# Redesigning an antibody Fv against a phage tail assembly chaperone

The starting design was an antibody Fv that sat, mainly through its heavy chain, against helices of a phage tail assembly chaperone from Pasteurellaceae.

Target: MPNEIVRYLLDDFYEIALSRQYGMACNPILYAEIESWCRLTQRHLEKWELEVIKQLDMLWLQINAD

Starting design: VH: QVQLVQSGAEVKKPGSSVKVSCKASGGSIDTDIVSWVRQAPGQGLEWMGWILPRIDMKNYAQKFQGRVIITADESSNTAYMELNSLKSEDTAVYYCAKSPLFDKESGSILDSLPLEIWGQGTMVTVSS VL: DIVLTQTPLSLPVSLGDQASISCRSSQSLLGSNGTNSLHWYLQKPGQSPKLLIYKASNRASGVPDRFSGSGSGTDFTLKISRVEAEDLGVYFCSQYVGGNPVTFGAGTKLELK

Folding the sequences together gives this model.
């Protein structure tokens, strides 16, 4: 995977994660939030790009679960 | 081709802090995982934490939580490890090491964290 | 934390011997994708560790064919078919399974008899 592609997916994840729902615990980024972000920013995510973003979210949750 | 060059040896007093740098050349570190690992004299390897610089995502070993701060500066292509409240048992060689974020073989990110490229090490001696 | 137990801790050899080093994990390192998150490093005296084998059995770039890794789950072996002088040093296994800290084995010193 070229570095440019990894870099833009990291940037996309960072921006999407700004709208994460916080409560008593860290919550996963909802698919509805990702869909809204895509619509509002006119950014199209392919299925594989969405999978990378969800993997980044799972990693973030694993780190911040405690 | 990618190389990690660390800052020079340091002698510190108990209670002080140290900040070790790890500068990459031959490739950017912003999309890779940079880990910090230490080795006390005659001892094994001990993981301290890692950083994914592009999004400032960090993971610290519980033993060092609250004492270690891992940072990176993309513009200088340099990662840093700061260890506070030094004790004599912190005397060790400190290494930075780099891993790819994306695992081509599994198609997953951060699947297994092989430490592919290591810095030369930085000796930190803590003595009264 | 996942504990990695290496045996033996010291392995005296003659040049040309076969060598075998064991790493046993307190938990399975086999992921749902069928790969094992177990890696091997060699640290020569006065040097940084260098990656030899990743994911139990894959040789890192530039590592000679005489090195091979095997095993799955909790039991792993590094084999050297014909020990050369440049192979002397300390061998470490390591693991990373998501949700756990990175850990290392205590090391196996490969040294001349």
């Amino acid at each position: 995977m070229p570095n440019e592609i990894v870099r833009y997916l990291l940037d996309d994840f960072y921006e999407i994660a700004l709208s994460r729902q916080y409560g008593m615990a860290c919550n996963p980024i909802l698919y509805a939030e990702i869909e809204s972000w895509c619509r509002l920013t006119q950014r199209h995510l392919e299925k594989w790009e969405l999978e990378v973003i969800k993997q980044l979210d799972m990693l973030w949750l694993q780190i911040n679960a405690d | 081709q990618v190389q990690l060059v660390q800052s020079g040896a340091e002698v510190k007093k108990p209670g002080s802090s140290v900040k070790v740098s790890c500068k990459a050349s031959g490739g950017s570190i912003d999309t890779d995982i940079v880990s910090w690992v230490r080795q006390a004299p005659g001892q094994g390897l001990e993981w301290m934490g890692w950083i994914l610089p592009r999004i400032d995502m960090k993971n610290y070993a519980q033993k060092f939580q609250g004492r270690v701060i891992i940072t990176a500066d993309e513009s200088s292509n340099t990662a840093y490890m700061e260890l506070n409240s030094l004790k004599s048992e912190d005397t060790a060689v400190y290494y930075c090491a780099k891993s790819p974020l994306f695992d081509k073989e599994s198609g997953s990110i951060l699947d297994s964290l092989p430490l592919e490229i290591w810095g030369q090490g930085t000796m930190v001696t803590v003595s009264s | 934390d996942i504990v990695l137990t290496q045996t033996p801790l010291s392995l005296p050899v003659s040049l040309g011997d076969q060598a075998s080093i064991s790493c046993r994990s307190s938990q399975s390192l086999l992921g749902s994708n069928g790969t094992n998150s177990l890696h091997w490093y060699l640290q020569k005296p006065g040097q940084s560790p260098k990656l030899l084998i990743y994911k139990a059995s894959n040789r890192a770039s530039g590592v000679p064919d005489r090195f091979s890794g095997s095993g799955s789950g909790t039991d792993f072996t590094l084999k050297i078919s014909r020990v050369e002088a440049e192979d002397l040093g300390v061998y470490f296994c390591s693991q990373y399974v998501g949700g756990n800290p990175v850990t290392f084995g205590a090391g196996t010193k490969l040294e001349l008899k």

All structures and binding effects described here were computed, not measured. Antibody residues carry H: or L: for the heavy or light chain and are numbered sequentially along each; unprefixed residues belong to the target.

H:Thr31, H:Leu52, H:Ile55 and H:Leu101 gathered around Leu10, while H:Trp50 and H:Met57 covered Leu59 and Ile63. Salt bridges joined H:Asp30 to Arg7 and H:Arg54 to Asp11. Each round made replacements in the best design so far, called the template.

## Round 1: H:Gly107Glu, H:Leu110Gly, L:Gly98Leu

H:Leu110 rested on Leu59, while H:Gly107 and L:Gly98 only grazed Gln55 and Gln62, respectively. The mutant was predicted to bind more avidly than the starting design and became the template.

L:Leu98 took over Leu59, H:Phe102 gained Val6, and neither new heavy-chain residue held a steady contact. Leu59 may be better covered from the light chain, although no replacement was tested alone.

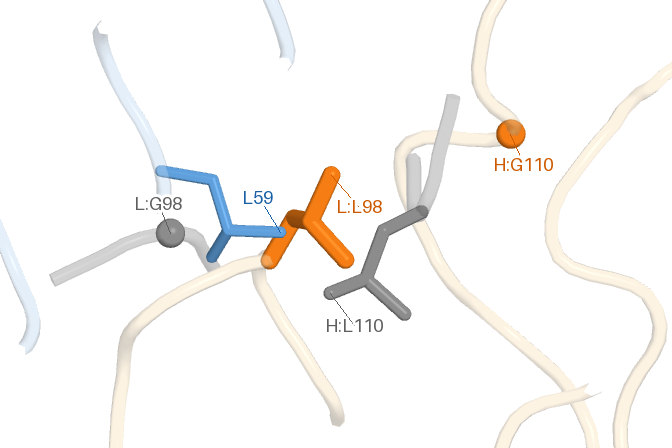
L:Gly98Leu and H:Leu110Gly near Leu59, with the old binder laid onto the new pose (old side chains gray, new ones orange, target residues blue). Each close-up shows one of several predicted models, with close polar atoms joined by dashes; the text goes by what most predictions agree on, which may be fewer bonds.

## Round 2: H:Asp30Glu, H:Phe102Leu, L:Leu98Tyr

H:Asp30 paired with Arg7, H:Phe102 touched Val6, and L:Leu98 covered Leu59. With these replacements in place, the target was expected to be engaged worse than by the template.

The salt bridge survived, H:Leu102 reached Met1, Val6 and Val52, and L:Tyr98 lay against Met58 and Leu59 while hydrogen-bonding to the target backbone. These contacts did not explain the decline.

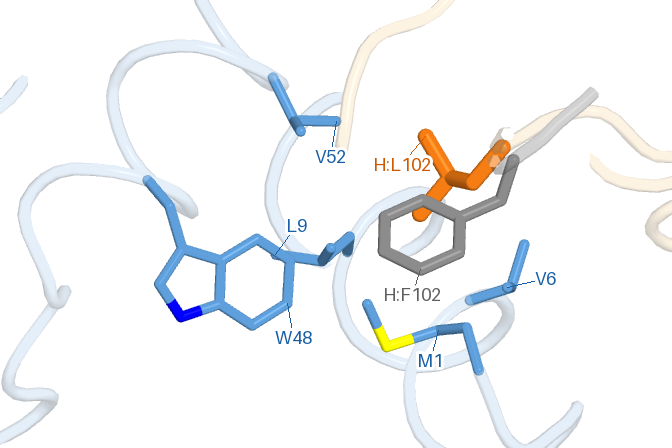
H:Phe102Leu among Met1, Val6, Leu9, Trp48 and Val52.

## Round 3: H:Ile55Val, H:Glu107Arg, H:Ser108Arg

H:Ile55 nestled against Leu10, Phe13 and Tyr14; H:Ser108 brushed Gln55, and H:Glu107 had no steady partner. Predicted target binding was greatly diminished.

The mutant could not be placed reliably. A shortened hydrophobic side chain or two adjacent new positive charges might have been responsible.

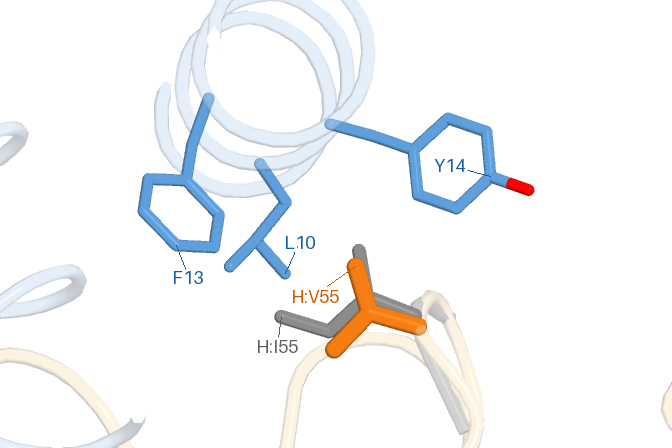
H:Ile55Val beside Leu10, Phe13 and Tyr14, with the variant laid onto the earlier pose.

## Round 4: H:Met57Ser, H:Glu107Tyr, H:Ile109Asn

H:Met57 covered Leu59, Trp60 and Ile63, H:Ile109 lay along Val52, Gln55 and Leu56, and H:Glu107 was free of the target. The replacements were predicted to render the binder far less potent at binding.

No dependable pose emerged. Putting polar side chains at two hydrophobic contacts plausibly removed favorable burial.

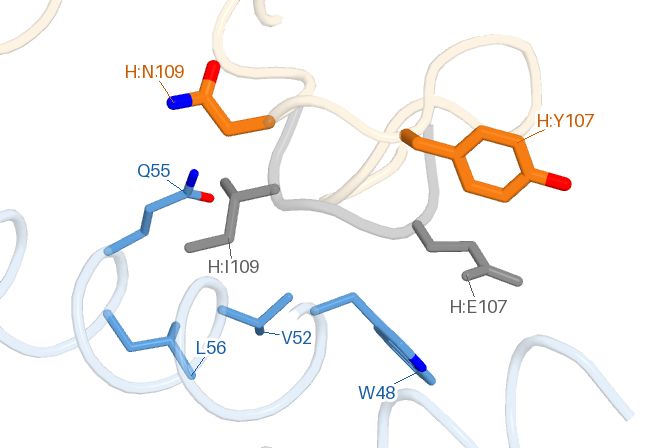
H:Ile109Asn and H:Glu107Tyr, laid onto the earlier pose, near Trp48, Val52, Gln55 and Leu56.

## Round 5: H:Trp50Tyr, H:Leu101Tyr, H:Glu107Arg

H:Trp50 spanned Leu59 and Ile63, H:Leu101 skimmed Leu10 and Leu56, and H:Glu107 lacked a partner. This mutant was expected to bind less avidly than the template.

H:Tyr101 met Val6 and Leu10, and H:Arg107 met Trp48, but the smaller ring of H:Tyr50 kept only Ile63. Losing cover on Leu59 may have outweighed the additions.

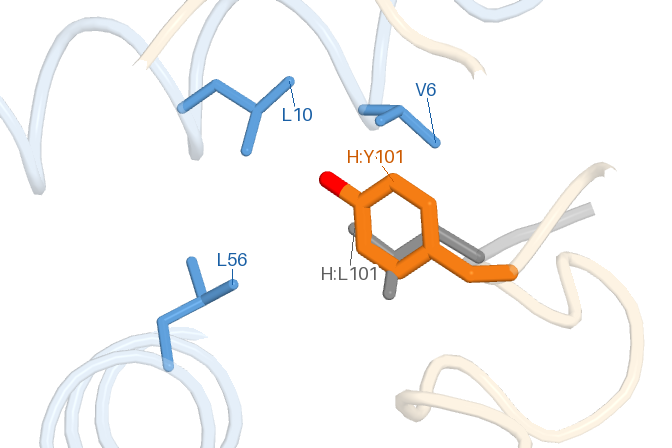
H:Leu101Tyr with Val6, Leu10 and Leu56.

## Round 6: H:Asp30Ser, H:Thr31Asn, H:Ser99Leu

H:Asp30 bridged to Arg7, H:Thr31 touched Val6, Arg7 and Leu10, and H:Ser99 made no lasting contact. With these replacements in place, modelled engagement was worse than the template's.

H:Asn31 hydrogen-bonded to the Asn3 backbone but lost Val6, while H:Ser30 and H:Leu99 held nothing steadily. The hydrogen bond probably could not repay the lost salt bridge and packing.

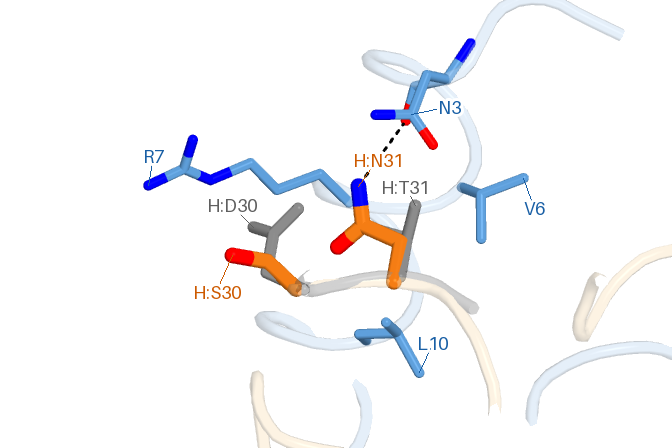
H:Thr31Asn and H:Asp30Ser near Asn3, Val6, Arg7 and Leu10.

## Round 7: H:Leu52Tyr, H:Ile55Leu, L:Leu98Asp

H:Leu52 and H:Ile55 shared Leu10, the latter also reaching Phe13 and Tyr14, and L:Leu98 covered Leu59. Computed target binding was sharply diminished.

The pose was too uncertain to interpret. Altered shapes may have crowded Leu10, and a carboxylate beside Leu59 would be costly to bury.

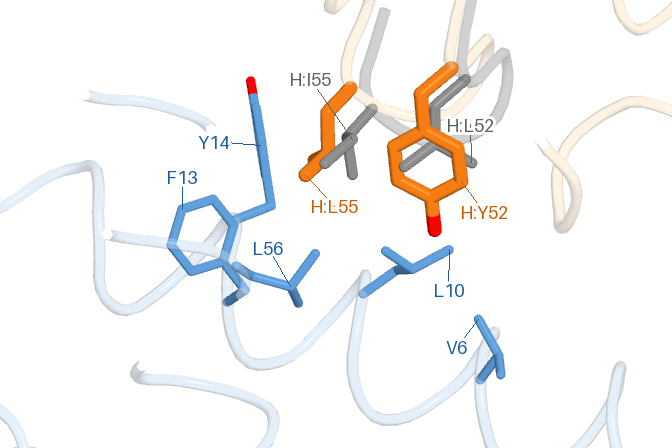
H:Ile55Leu and H:Leu52Tyr around Leu10, Phe13 and Tyr14.

## Round 8: H:Met57Ala, H:Phe102Ile, H:Glu107Ser

H:Met57 spanned Leu59, Trp60 and Ile63, H:Phe102 touched Val6, and H:Glu107 was unengaged. In the prediction, these replacements rendered the binder much less potent at binding.

H:Ile102 met Met1 and Val6, and H:Ser107 made only glancing contacts. H:Ala57 retained just Trp60, suggesting that a methyl group was too short for this patch.

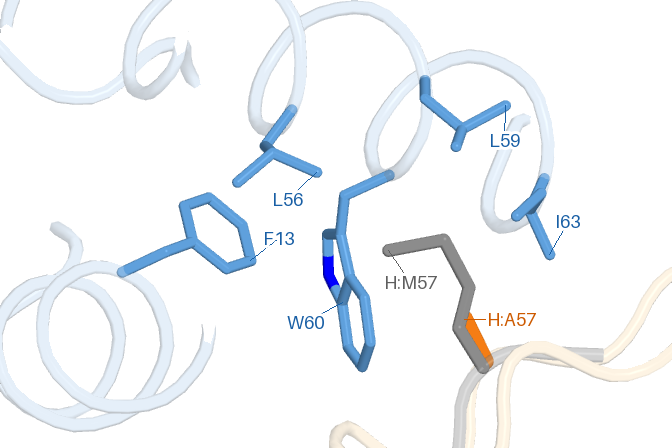
H:Met57Ala facing Leu59, Trp60 and Ile63.

## Round 9: H:Thr31Leu, H:Arg54Trp, H:Lys58Trp

H:Thr31 and H:Arg54 both leaned on Arg7 and Leu10, the arginine also pairing with Asp11; H:Lys58 grazed Ile63. The mutant was predicted to bind far less avidly than the template.

It found no trustworthy placement. Tryptophan cannot form the Asp11 salt bridge, and the added bulk may have obstructed the approach.

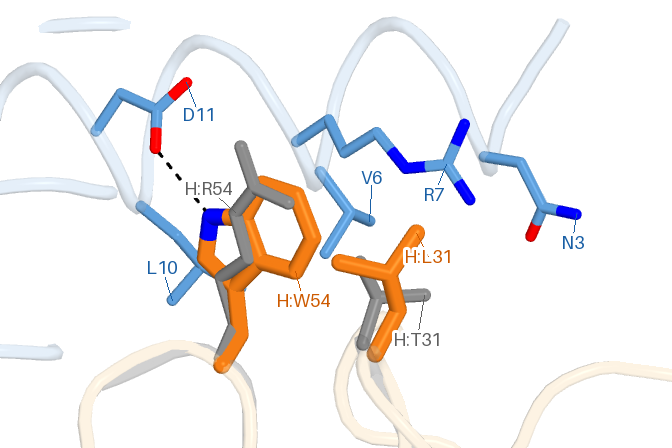
H:Arg54Trp and H:Thr31Leu near Val6, Arg7, Leu10 and Asp11.

## Round 10: H:Arg54Thr, H:Met57Leu, H:Lys58Val

H:Arg54 paired with Asp11 but also lay near the like-charged Arg7. H:Met57 covered Leu59, Trp60 and Ile63, the last also brushed by H:Lys58. With the replacements in place, predicted engagement was far worse.

H:Leu57 and H:Val58 kept their predecessors' partners, but H:Thr54 lost Asp11. Elsewhere, H:Thr31 lost Val6 and L:Leu98 lost Leu59. The salt bridge may have been worth more than relief from repulsion, though branched H:Leu57 could also have disturbed the fit.

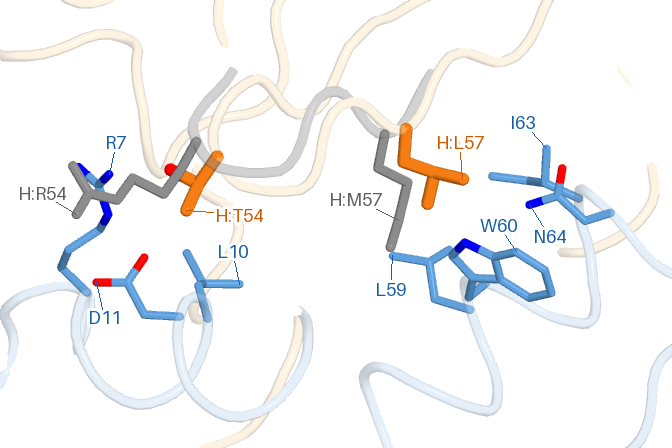
H:Met57Leu and H:Arg54Thr with Arg7, Leu10, Asp11, Leu59, Trp60 and Ile63.

## Round 11: H:Lys58Arg, L:Leu98Gln, L:Gly99Glu

L:Leu98 rested on Leu59, L:Gly99 skimmed Leu59 and Gln62, and H:Lys58 skimmed Ile63. Modelled target binding was diminished.

All three new residues made only marginal contacts. Exchanging leucine's hydrophobic packing for a polar amide was a likely cost.

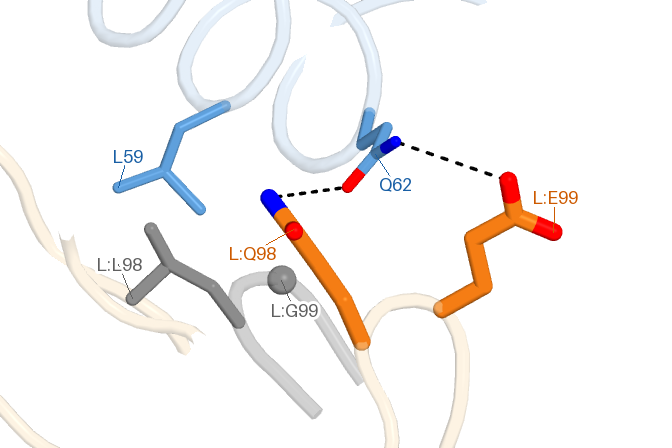
L:Leu98Gln and L:Gly99Glu beside Leu59 and Gln62.

## Round 12: H:Ser106Tyr, H:Glu107Gly, L:Leu98Gly

Of these residues, only L:Leu98 had a steady partner, Leu59. The replacements were expected to render the binder far less potent at binding.

The pose changed, leaving L:Gly98 faintly touching Arg7 and both heavy-chain positions unengaged. With H:Leu110 already gone, neither position 110 of the heavy chain nor 98 of the light offered Leu59 a leucine, which may have unseated the antibody.

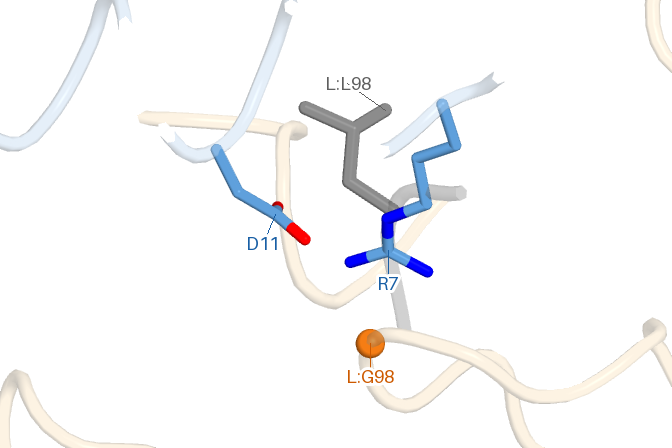
L:Leu98Gly with Arg7 and Asp11, the old binder laid onto the new pose.

## Round 13: H:Thr31Ser, H:Ile55Val, H:Ser108Asp

H:Thr31 touched Val6, Arg7 and Leu10; H:Ile55 touched Leu10, Phe13 and Tyr14; H:Ser108 brushed Gln55. The mutant was predicted to bind much less avidly than the template.

H:Asp108 hydrogen-bonded to Gln55, but H:Ser31 loosened and H:Val55 lost Phe13. Each had shed just one carbon, suggesting that this surface demanded a close fit.

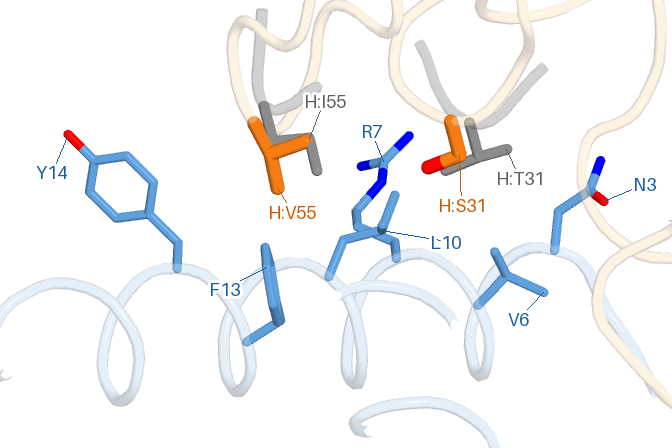
H:Thr31Ser and H:Ile55Val along Val6, Arg7, Leu10, Phe13 and Tyr14.

## Round 14: H:Pro100Asp, H:Glu107Pro, L:Gly31Leu

None of these residues held a steady target contact. With the replacements in place, the target was predicted to be engaged better, and the mutant became the template.

H:Pro107 settled against Trp48 and H:Phe102 gained Val52, while H:Asp100 and L:Leu31 remained unengaged. Proline suits aromatic faces and restricts the backbone, so the loop may have been better shaped. Reaching Trp48 had not sufficed in round 5, however, and any of the three replacements could have contributed.

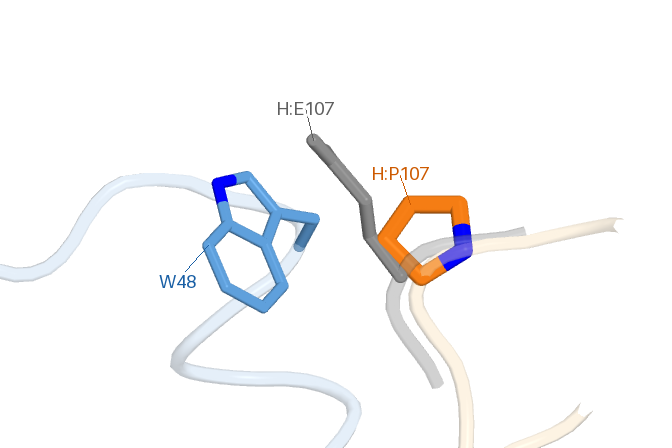
H:Glu107Pro beside Trp48.

## Round 15: H:Asp56Gly, H:Ser106Ala, H:Gly110Ile

These residues also lacked steady partners. Predicted target binding was roughly preserved, and the template was kept.

H:Phe102 gained Leu10, but none of the new residues engaged the target, which probably explains the indifference.

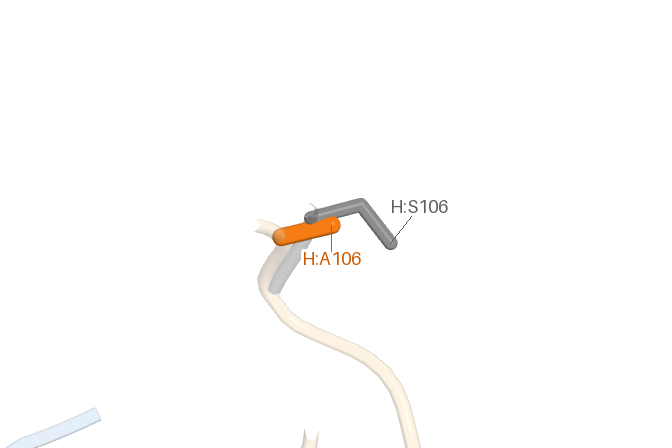
H:Ser106Ala, with no target residue close enough to draw.

## The final design

The best design came from round 14 and carried H:Pro100Asp, H:Gly107Pro, H:Leu110Gly, L:Gly31Leu and L:Gly98Leu relative to the start. It was predicted to bind far better than the starting design, with moderate confidence in the modelled interface.

Final design: VH: QVQLVQSGAEVKKPGSSVKVSCKASGGSIDTDIVSWVRQAPGQGLEWMGWILPRIDMKNYAQKFQGRVIITADESSNTAYMELNSLKSEDTAVYYCAKSDLFDKESPSIGDSLPLEIWGQGTMVTVSS VL: DIVLTQTPLSLPVSLGDQASISCRSSQSLLLSNGTNSLHWYLQKPGQSPKLLIYKASNRASGVPDRFSGSGSGTDFTLKISRVEAEDLGVYFCSQYVLGNPVTFGAGTKLELK

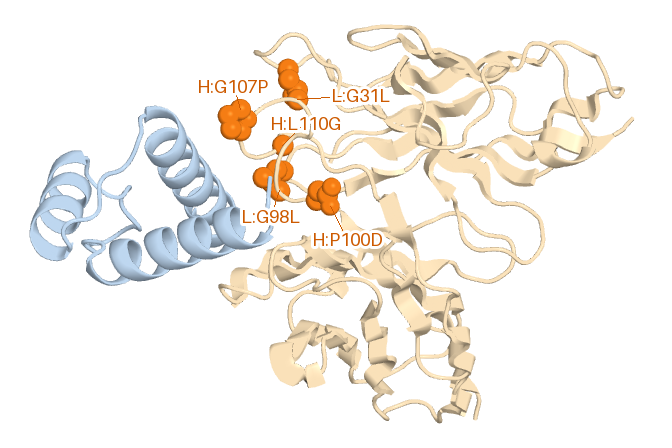
The whole final complex, with the target pale blue, the binder pale orange and side chains that differ from the start as orange spheres.

## What this target wants from a binder

The predictions favored close, largely hydrophobic cover of two patches. Around Leu10, this came from H:Thr31, H:Leu52 and H:Ile55, flanked by an acid at H:30 for Arg7 and an arginine at H:54 for Asp11. Around Leu59, it came from the broad ring of H:Trp50, the long, flexible H:Met57 and aliphatic L:Leu98. The third heavy-chain loop added H:Phe102 against Met1, Val6, Leu9 and Val52, H:Pro107 against Trp48, and H:Ile109 along Val52, Gln55 and Leu56.

Because replacements came in groups, these preferences remain inferences. The predictions disfavored variants that trimmed or enlarged the closely fitted side chains, put polar groups at hydrophobic contacts, or gave up either salt bridge, even when a new hydrogen bond appeared.